A phenylalanine on a loop stands out in this binding site, with a tryptophan on another loop and a patch of mixed polar and nonpolar side chains on the nearby strands. The target is the S1 motif domain of translation initiation factor 2 subunit alpha from Archaeoglobus fulgidus.

Target sequence: GEIVIGTVKRVLDFGAFVSLDEYEGREGMVHISEVASGWIKDIREHVKKGQKVICKVLDVNPKRGHIDLSIK

The binder is an 82-residue minibinder that meets this surface with its first two helices.

Starting design: SDEERLKTLINILRKILEALKEIKEEERDIYFYMYKPFLRYAREIAEAIERSKNKSEEVKRLIREVFRLIEEIERAIRELEQ

Predicted starting complex, target first:
Amino acid sequence: GEIVIGTVKRVLDFGAFVSLDEYEGREGMVHISEVASGWIKDIREHVKKGQKVICKVLDVNPKRGHIDLSIK
Amino acid sequence: SDEERLKTLINILRKILEALKEIKEEERDIYFYMYKPFLRYAREIAEAIERSKNKSEEVKRLIREVFRLIEEIERAIRELEQ
């Protein structure tokens, strides 16, 4: 559950890639189910490229480097 | 509505399938990591709607299309991982 500051780098229909401001070179992913409560019709109504977001770290896979994030 | 939710899922799944045709080798690890959880999410929604009663024939058709697309994407990912 660590709280980190991120910058949205790329928005997809099903999620977003977020760079971790405090950890240069590290990137996490926010799945569409973790962007907001309830059903999301269009993810772009909730997140935009360049947006600063406060994220909760859900999981870190040290072998693959994948970081799961939540912003809801 | 269930119909709207299923149509939205299908649209996204089709975009994933198209993206797989153009995916670069260096992008595979991160994109497959993102795609697989979405496939699980879509399957769960379709299965929940499938369990409801009094579904229209259109909703039944959309459920089958969701499952078909998920299977097609999973097959494509497996082939790319070889």
């Amino acid at each position: 559950g660590e709280i980190v500051i991120g910058t949205v780098k790329r928005v997809l229909d099903f999620g977003a890639f977020v760079s971790l401001d405090e950890y240069e070179g590290r990137e996490g992913m926010v799945h569409i189910s973790e962007v907001a409560s309830g059903w999301i019709k269009d993810i772009r109504e909730h997140v935009k490229k360049g947006q600063k977001v406060i994220c909760k770290v859900l999981d870190v896979n040290p072998k693959r480097g994948h970081i799961d994030l939540s912003i809801k | 509505s269930d119909e709207e939710r299923l149509k939205t899922l299908i649209n996204i799944l089709r975009k994933i399938l198209e993206a797989l045709k153009e995916i670069k080798e260096e992008e595979r690890d991160i994109y497959f990591y993102m795609y697989k959880p979405f496939l699980r999410y879509a399957r769960e929604i379709a299965e929940a709607i499938e369990r409801s009663k009094n579904k229209s024939e259109e909703v039944k058709r959309l459920i089958r299309e969701v499952f078909r697309l998920i299977e097609e994407i999973e097959r494509a990912i497996r082939e790319l991982e070889q």

All structures and outcomes here are computed rather than measured, so read every effect on binding as a prediction. Each step makes one or more substitutions in the reference, the best design so far, and is judged against it.

Step 1 is R5K, in helix 1, where the binder's arginine rests against target W39. If we swap in lysine, does the binder hold onto the target any differently?

Result: Not really; predicted binding is about the same, and R5 stays. Lysine also lies against W39, suggesting that either long side chain can supply this contact.

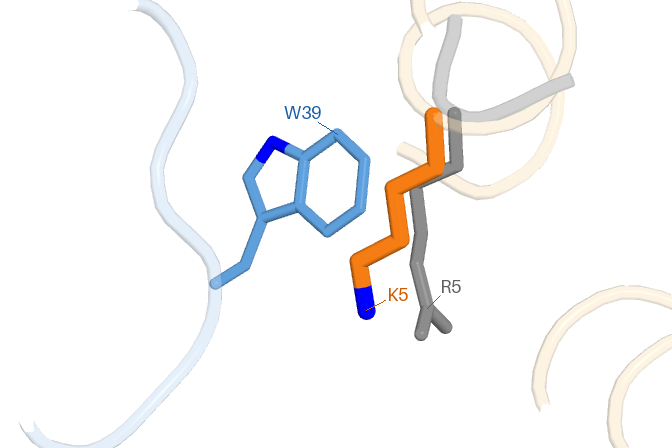
R5K beside target W39, with the old side chain in gray, the new one in orange and the target's residues in blue. In every panel, a dashed line is a polar contact in that particular model; only those that persist from model to model count as bonds in the text.

Step 2 is Y33L, in helix 2. The tyrosine sits against target M29, H66 and D68 and hydrogen-bonds to D68. Does leucine enhance binding?

Result: No, it reduces predicted binding. The variant has no reliable modelled pose, so its contacts are unknown, but leucine has neither a ring nor a polar group to offer D68.

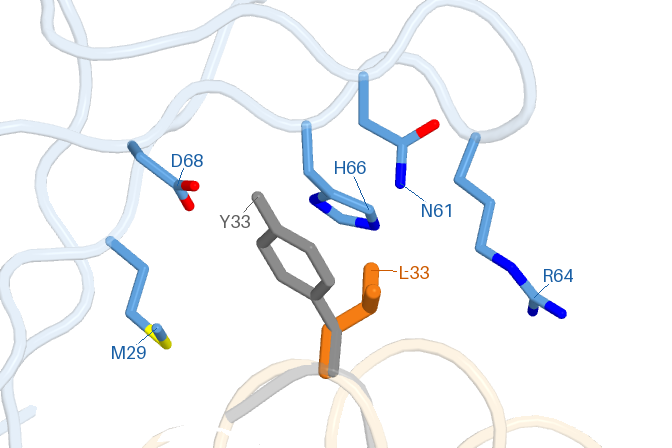
Y33L with target M29, N61, R64, H66 and D68.

Step 3, Y33N, replaces the same tyrosine with a small amide. Judge this variant: does binding drop?

Result: Yes, it is predicted to drop sharply, and Y33 stays. Again no dependable pose emerges. Asparagine can form hydrogen bonds, so polarity alone seems insufficient without the reach or surface of a ring.

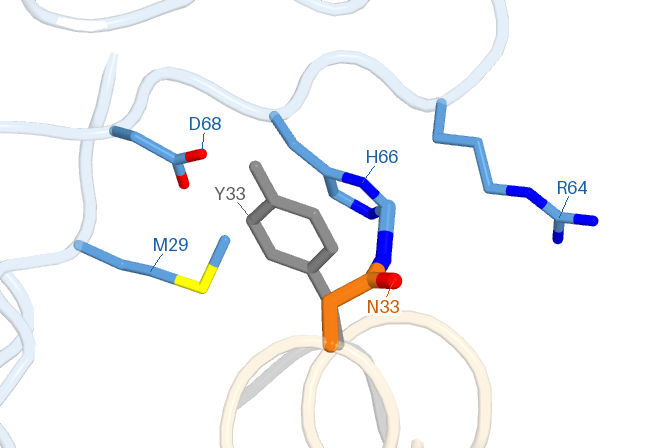
Y33N with target M29, R64, H66 and D68.

Step 4 is Y41I, farther along helix 2, where tyrosine covers target H31, I32 and S33. With isoleucine swapped in, does the binder hold on any differently?

Result: Yes, it loses much of its predicted hold, so Y41 remains. The binder cannot be placed with confidence. A short, branched side chain probably cannot span the surface that the ring covers.

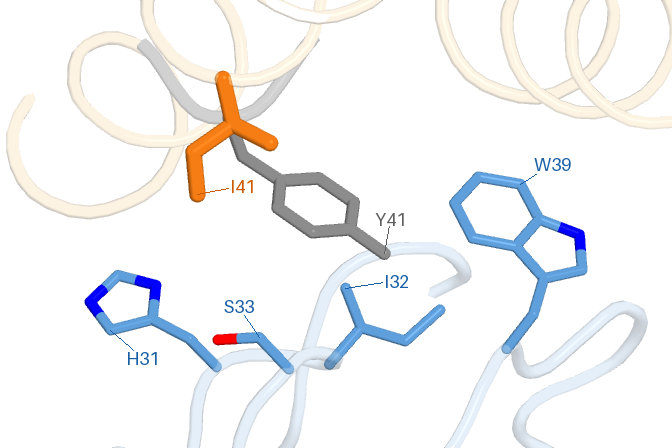
Y41I with target H31, I32, S33 and W39.

Step 5, Y33H, returns to the tyrosine that meets target M29, H66 and D68. Does histidine enhance binding?

Result: Yes, it enhances predicted binding, and Y33H enters the reference. Histidine nestles against M29 and H66, keeps the hydrogen bond to D68 and adds one to H66. A flat ring with polar nitrogens appears to suit this partly polar patch.

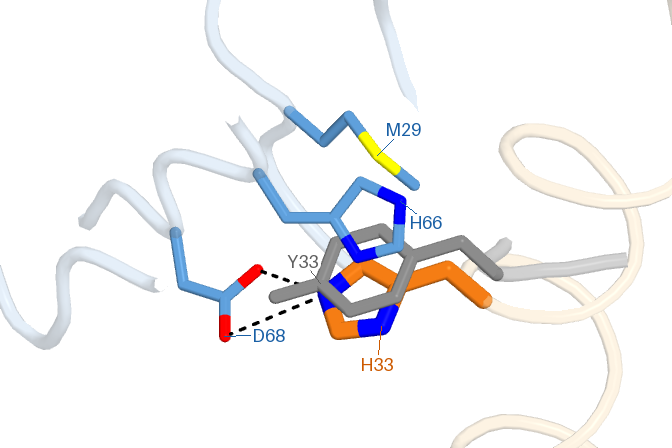
Y33H with target M29, H66 and D68.

Step 6 is I16Q, at a helix 1 isoleucine that touches target F14. Weigh this variant: does binding drop?

Result: Yes, computed binding drops, and I16 is retained. Glutamine still reaches F14, and binder F38 gains packing against target H31. The likely cost is putting a polar amide beside a phenyl ring that is better served by hydrocarbon.

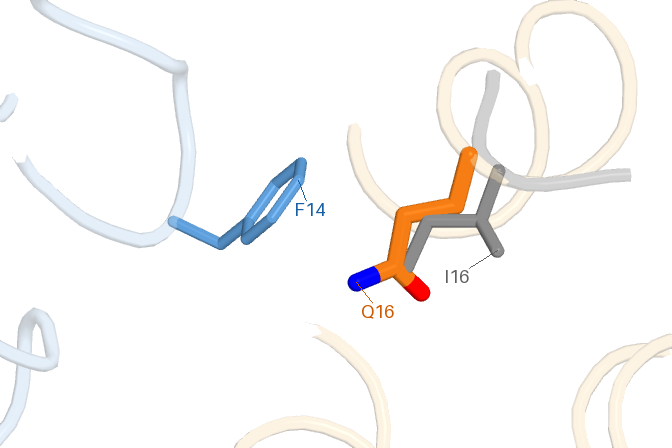
I16Q beside target F14.

Step 7 is L9A, where the helix 1 leucine leans on target W39. If we swap in alanine, does the hold change?

Result: Yes, the binder is predicted to lose hold, so L9 stays. Alanine only grazes W39, which probably leaves more of the tryptophan's broad ring uncovered.

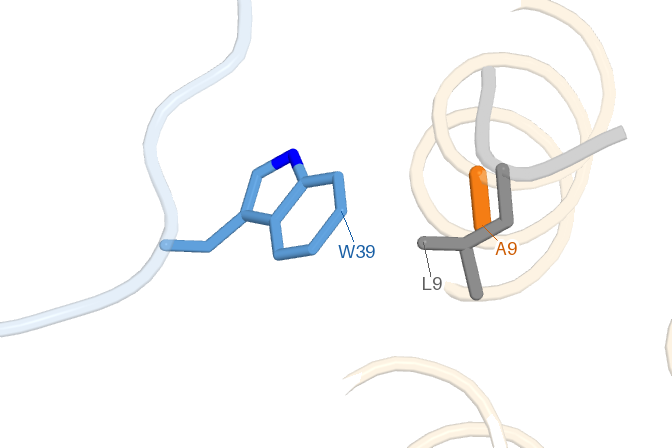
L9A beside target W39.

Step 8, H33R, replaces the binder histidine that lies on target M29 and hydrogen-bonds to target H66 and D68. Does arginine enhance binding?

Result: No, it greatly reduces predicted binding, and no trustworthy pose is found. Arginine could in principle pair with D68, but its long, flexible chain may be a poor substitute for a compact ring.

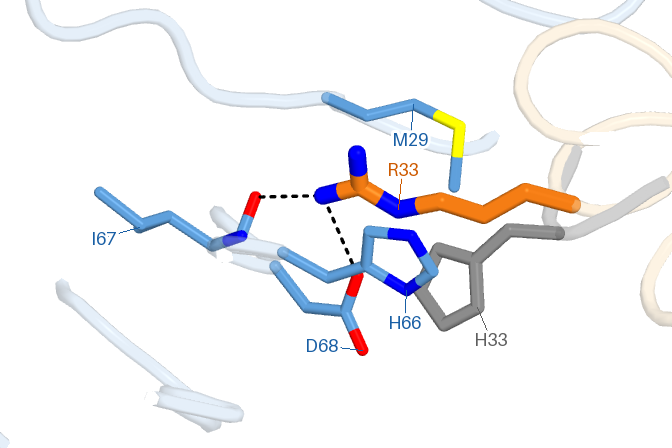
H33R with target M29, H66, I67 and D68.

Step 9, H33T, puts threonine in place of that same histidine. Judge the variant: does binding drop?

Result: Yes, it drops steeply in the prediction, and H33 stays. The pose is uncertain here too. Threonine has a hydroxyl, as tyrosine does, but presumably holds it too near the backbone to serve the same role.

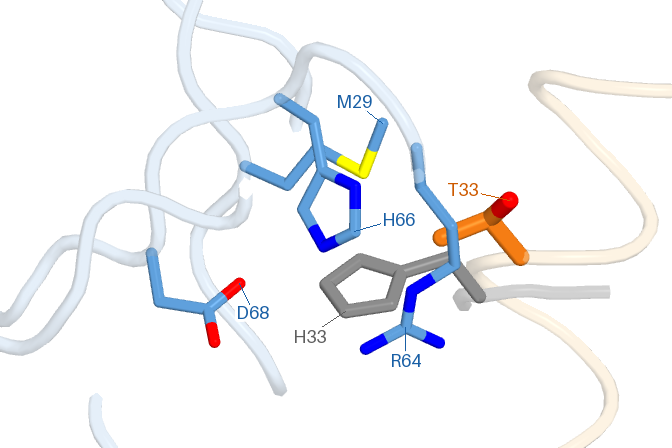
H33T with target M29, R64, H66 and D68.

Step 10 is Y35M, at a helix 2 tyrosine bordering target F14. With methionine there, does the binder hold on any differently?

Result: Yes, it is predicted to hold on better, and Y35M is carried forward. Methionine keeps the F14 contact. Binder T8 now meets target K41 and binder F38 settles against target H31, while binder Y41 loses touch with target I32. A flexible, nonpolar chain may fit around F14 more easily, though these scattered shifts leave the cause uncertain.

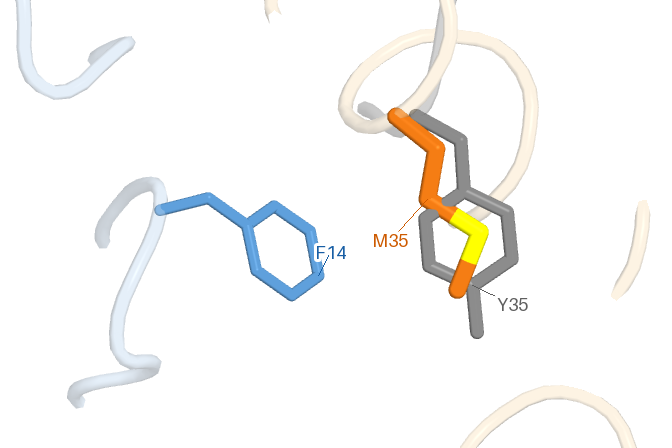
Y35M beside target F14.

Step 11 tries R5K in the updated reference, where the arginine still lies along target W39. Does it enhance binding now?

Result: No, predicted binding is essentially unaltered, and the reference keeps R5. Lysine again preserves the W39 contact, so the two residues look interchangeable here.

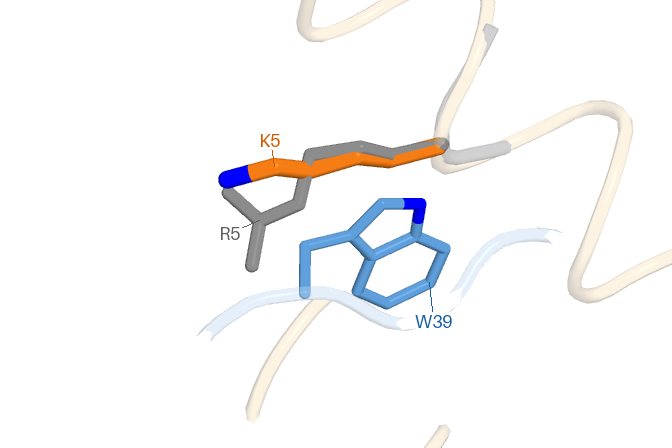
R5K next to target W39.

Step 12 is D29L, in helix 2. The aspartate forms a salt bridge with target R64 and a hydrogen bond to target H66. Consider leucine: does binding drop?

Result: Yes, modelled binding drops, and D29 is kept. Leucine scarcely reaches either partner, and binder H33 loses packing against target D68. Although similar in shape to aspartate, leucine has no charge or acceptor atoms, which probably explains the loss.

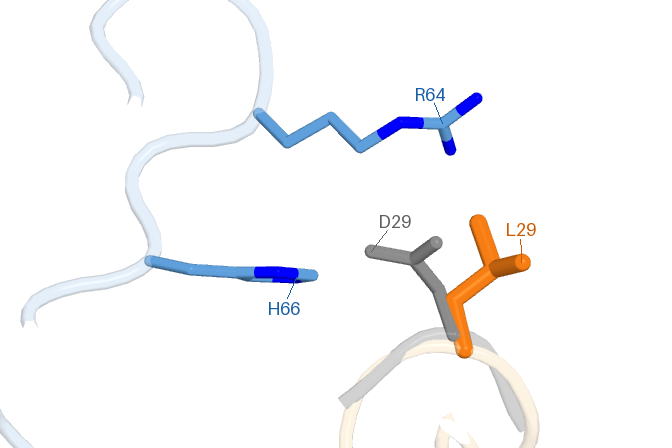
D29L with target R64 and H66.

Step 13 is A19I, at a helix 1 alanine with no consistent contact with the target. If we swap in isoleucine, is the hold any different?

Result: Yes, the predicted hold improves, and A19I joins the reference. Isoleucine reaches target F14. Binder M34 gains contact with target A16 and binder Y41 regains target I32, while binder T8 leaves target K41. The larger side chain likely fills out the nonpolar wall around F14, showing how a position outside the interface can be brought into it.

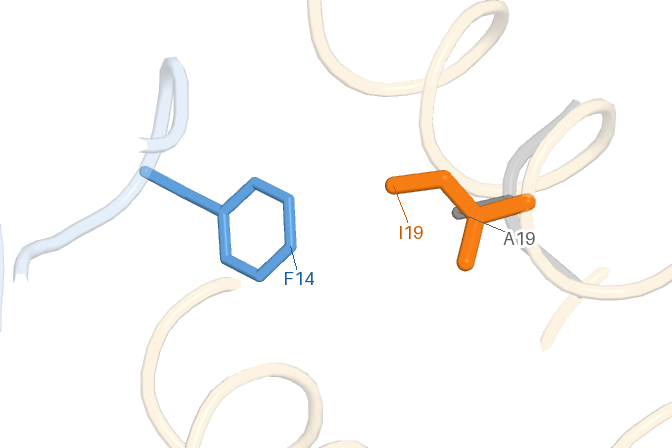
A19I beside target F14.

Step 14 is T8V, where the helix 1 threonine touches target W39. Does valine enhance binding?

Result: No, computed binding is about the same, so T8 stays. Valine also touches W39, while binder F38 loses its packing against target H31. Threonine and valine are nearly alike in shape, suggesting that the hydroxyl matters little here.

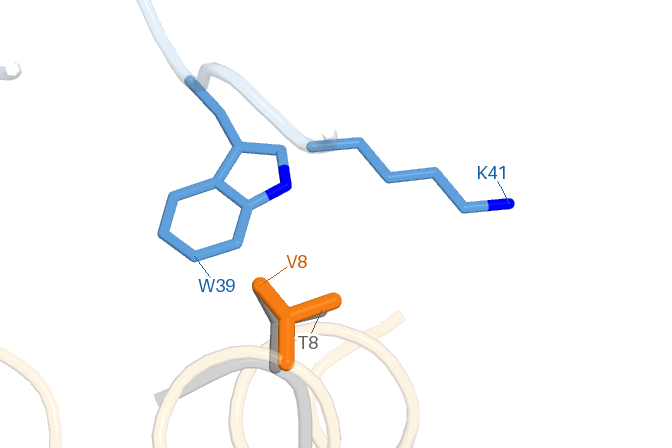
T8V with target W39 and K41.

Step 15 combines R5K+I30D+P37K. Binder R5 rests on target W39. In helix 2, I30 lies against target F17 and M29, and P37 only brushes target H31. Judge the combination: does binding drop?

Result: No, it is predicted to climb, and all three substitutions enter the reference. Binder K5 keeps the W39 contact. Binder D30 still meets F17 and M29, though it brings a negative charge near that of target E27. Binder K37 lies against H31 and forms a salt bridge with target D68.

That bridge, along with the removal of a proline from a helix, could outweigh the repulsion. However, neither I30D nor P37K is tested alone, so no single substitution can take the credit.

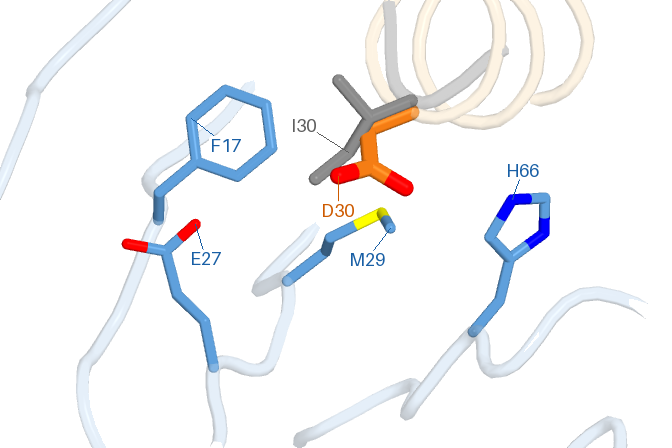
I30D with target F17, E27, M29 and H66.

Step 16 is H33Y. The histidine currently contacts target M29, H66 and D68, with hydrogen bonds to H66 and D68. If we swap tyrosine back in, does the binder hold on any differently?

Result: Not really; the prediction is much as before, and H33 remains. Tyrosine keeps the packing and the D68 hydrogen bond but lacks the one to H66. Histidine's earlier advantage therefore seems to depend on the surrounding sequence, and the H66 bond alone does not explain it.

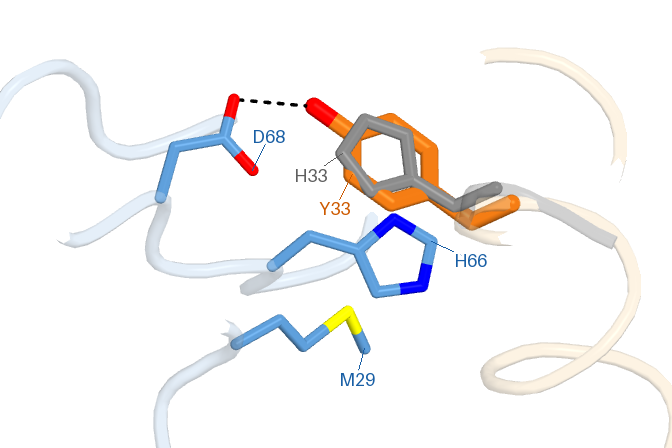
H33Y with target M29, H66 and D68.

Step 17, K37H, changes the lysine that touches target H31 and pairs with target D68. Does histidine enhance binding?

Result: No, predicted binding is effectively unchanged, and K37 stays. Histidine maintains contact with H31 without the salt bridge. This argues against treating that bridge as the sole source of the gain in step 15.

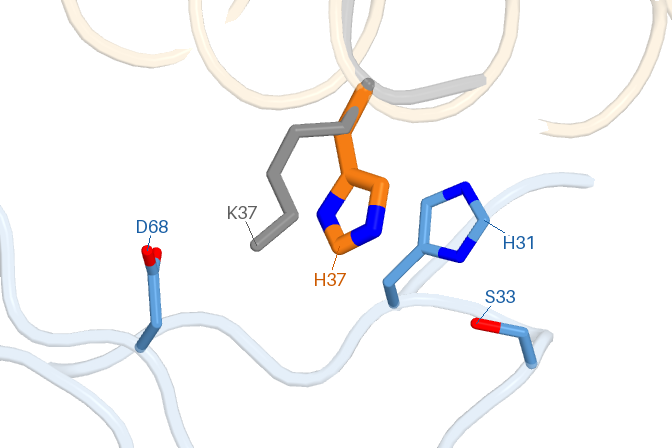
K37H with target H31, S33 and D68.

Step 18 is F38Q, in helix 2. The phenylalanine sits among target F14, H31 and I32, with a backbone hydrogen bond to H31. Assess glutamine: does binding drop?

Result: No, it holds steady in the prediction, and the reference keeps F38. Glutamine touches F14 and hydrogen-bonds to H31, but gives up I32. Binder Y31 gains packing against target R10, and binder M34 against target A16 and H31. These contacts may make up for the missing ring.

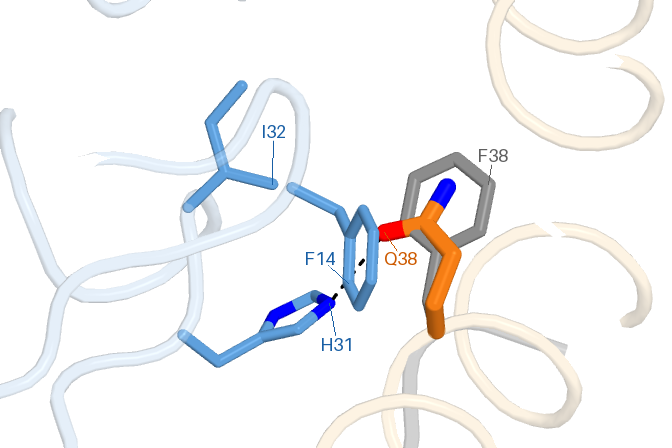
F38Q with target F14, H31 and I32.

The best design overall is the reference from step 15, which carries R5K+A19I+I30D+Y33H+Y35M+P37K. It is predicted to bind far better than the starting design, and its interface is modelled with confidence.

Final design: SDEEKLKTLINILRKILEILKEIKEEERDDYFHMMKKFLRYAREIAEAIERSKNKSEEVKRLIREVFRLIEEIERAIRELEQ

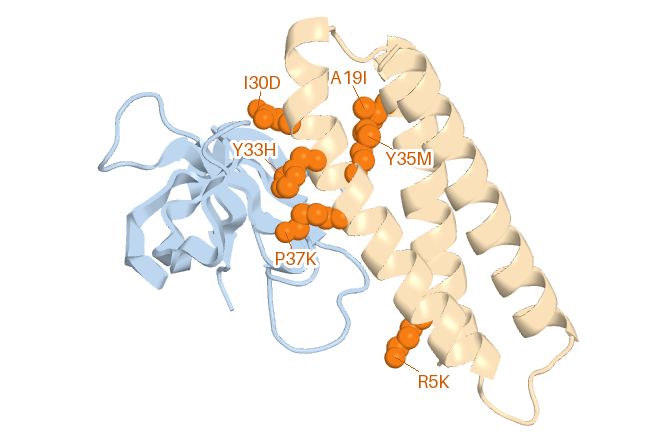
The whole final complex, with the target in pale blue, the binder in pale orange and the side chains that differ from the start as orange spheres.

The predictions favor a binder that surrounds target F14 with nonpolar side chains from both helices, here I12, I16, I19, M34, M35 and F38. Isoleucine is preferred to alanine at 19, and methionine to tyrosine at 35. Glutamine is unfavorable at 16 but tolerated at 38, where it finds a hydrogen-bond partner.

Around target W39, they favor leucine over alanine at binder position 9, while accepting arginine or lysine at 5 and threonine or valine at 8. Binder position 41 does much better with tyrosine than isoleucine, and in the final model that ring spans target H31, I32, S33 and W39.

At the polar patch, the predictions favor a ring that can hydrogen-bond to target D68 at binder position 33, either histidine or tyrosine, and aspartate at 29 facing target R64 and H66. Lysine and histidine serve about equally at 37. Binder K15 pairs with target D13 and binder Y31 hydrogen-bonds to target R10, though neither position is varied. The substitutions most worth avoiding, judged by predicted binding, are those that remove the ring at 33 or 41, followed by those that trim L9, make I16 polar or make D29 nonpolar.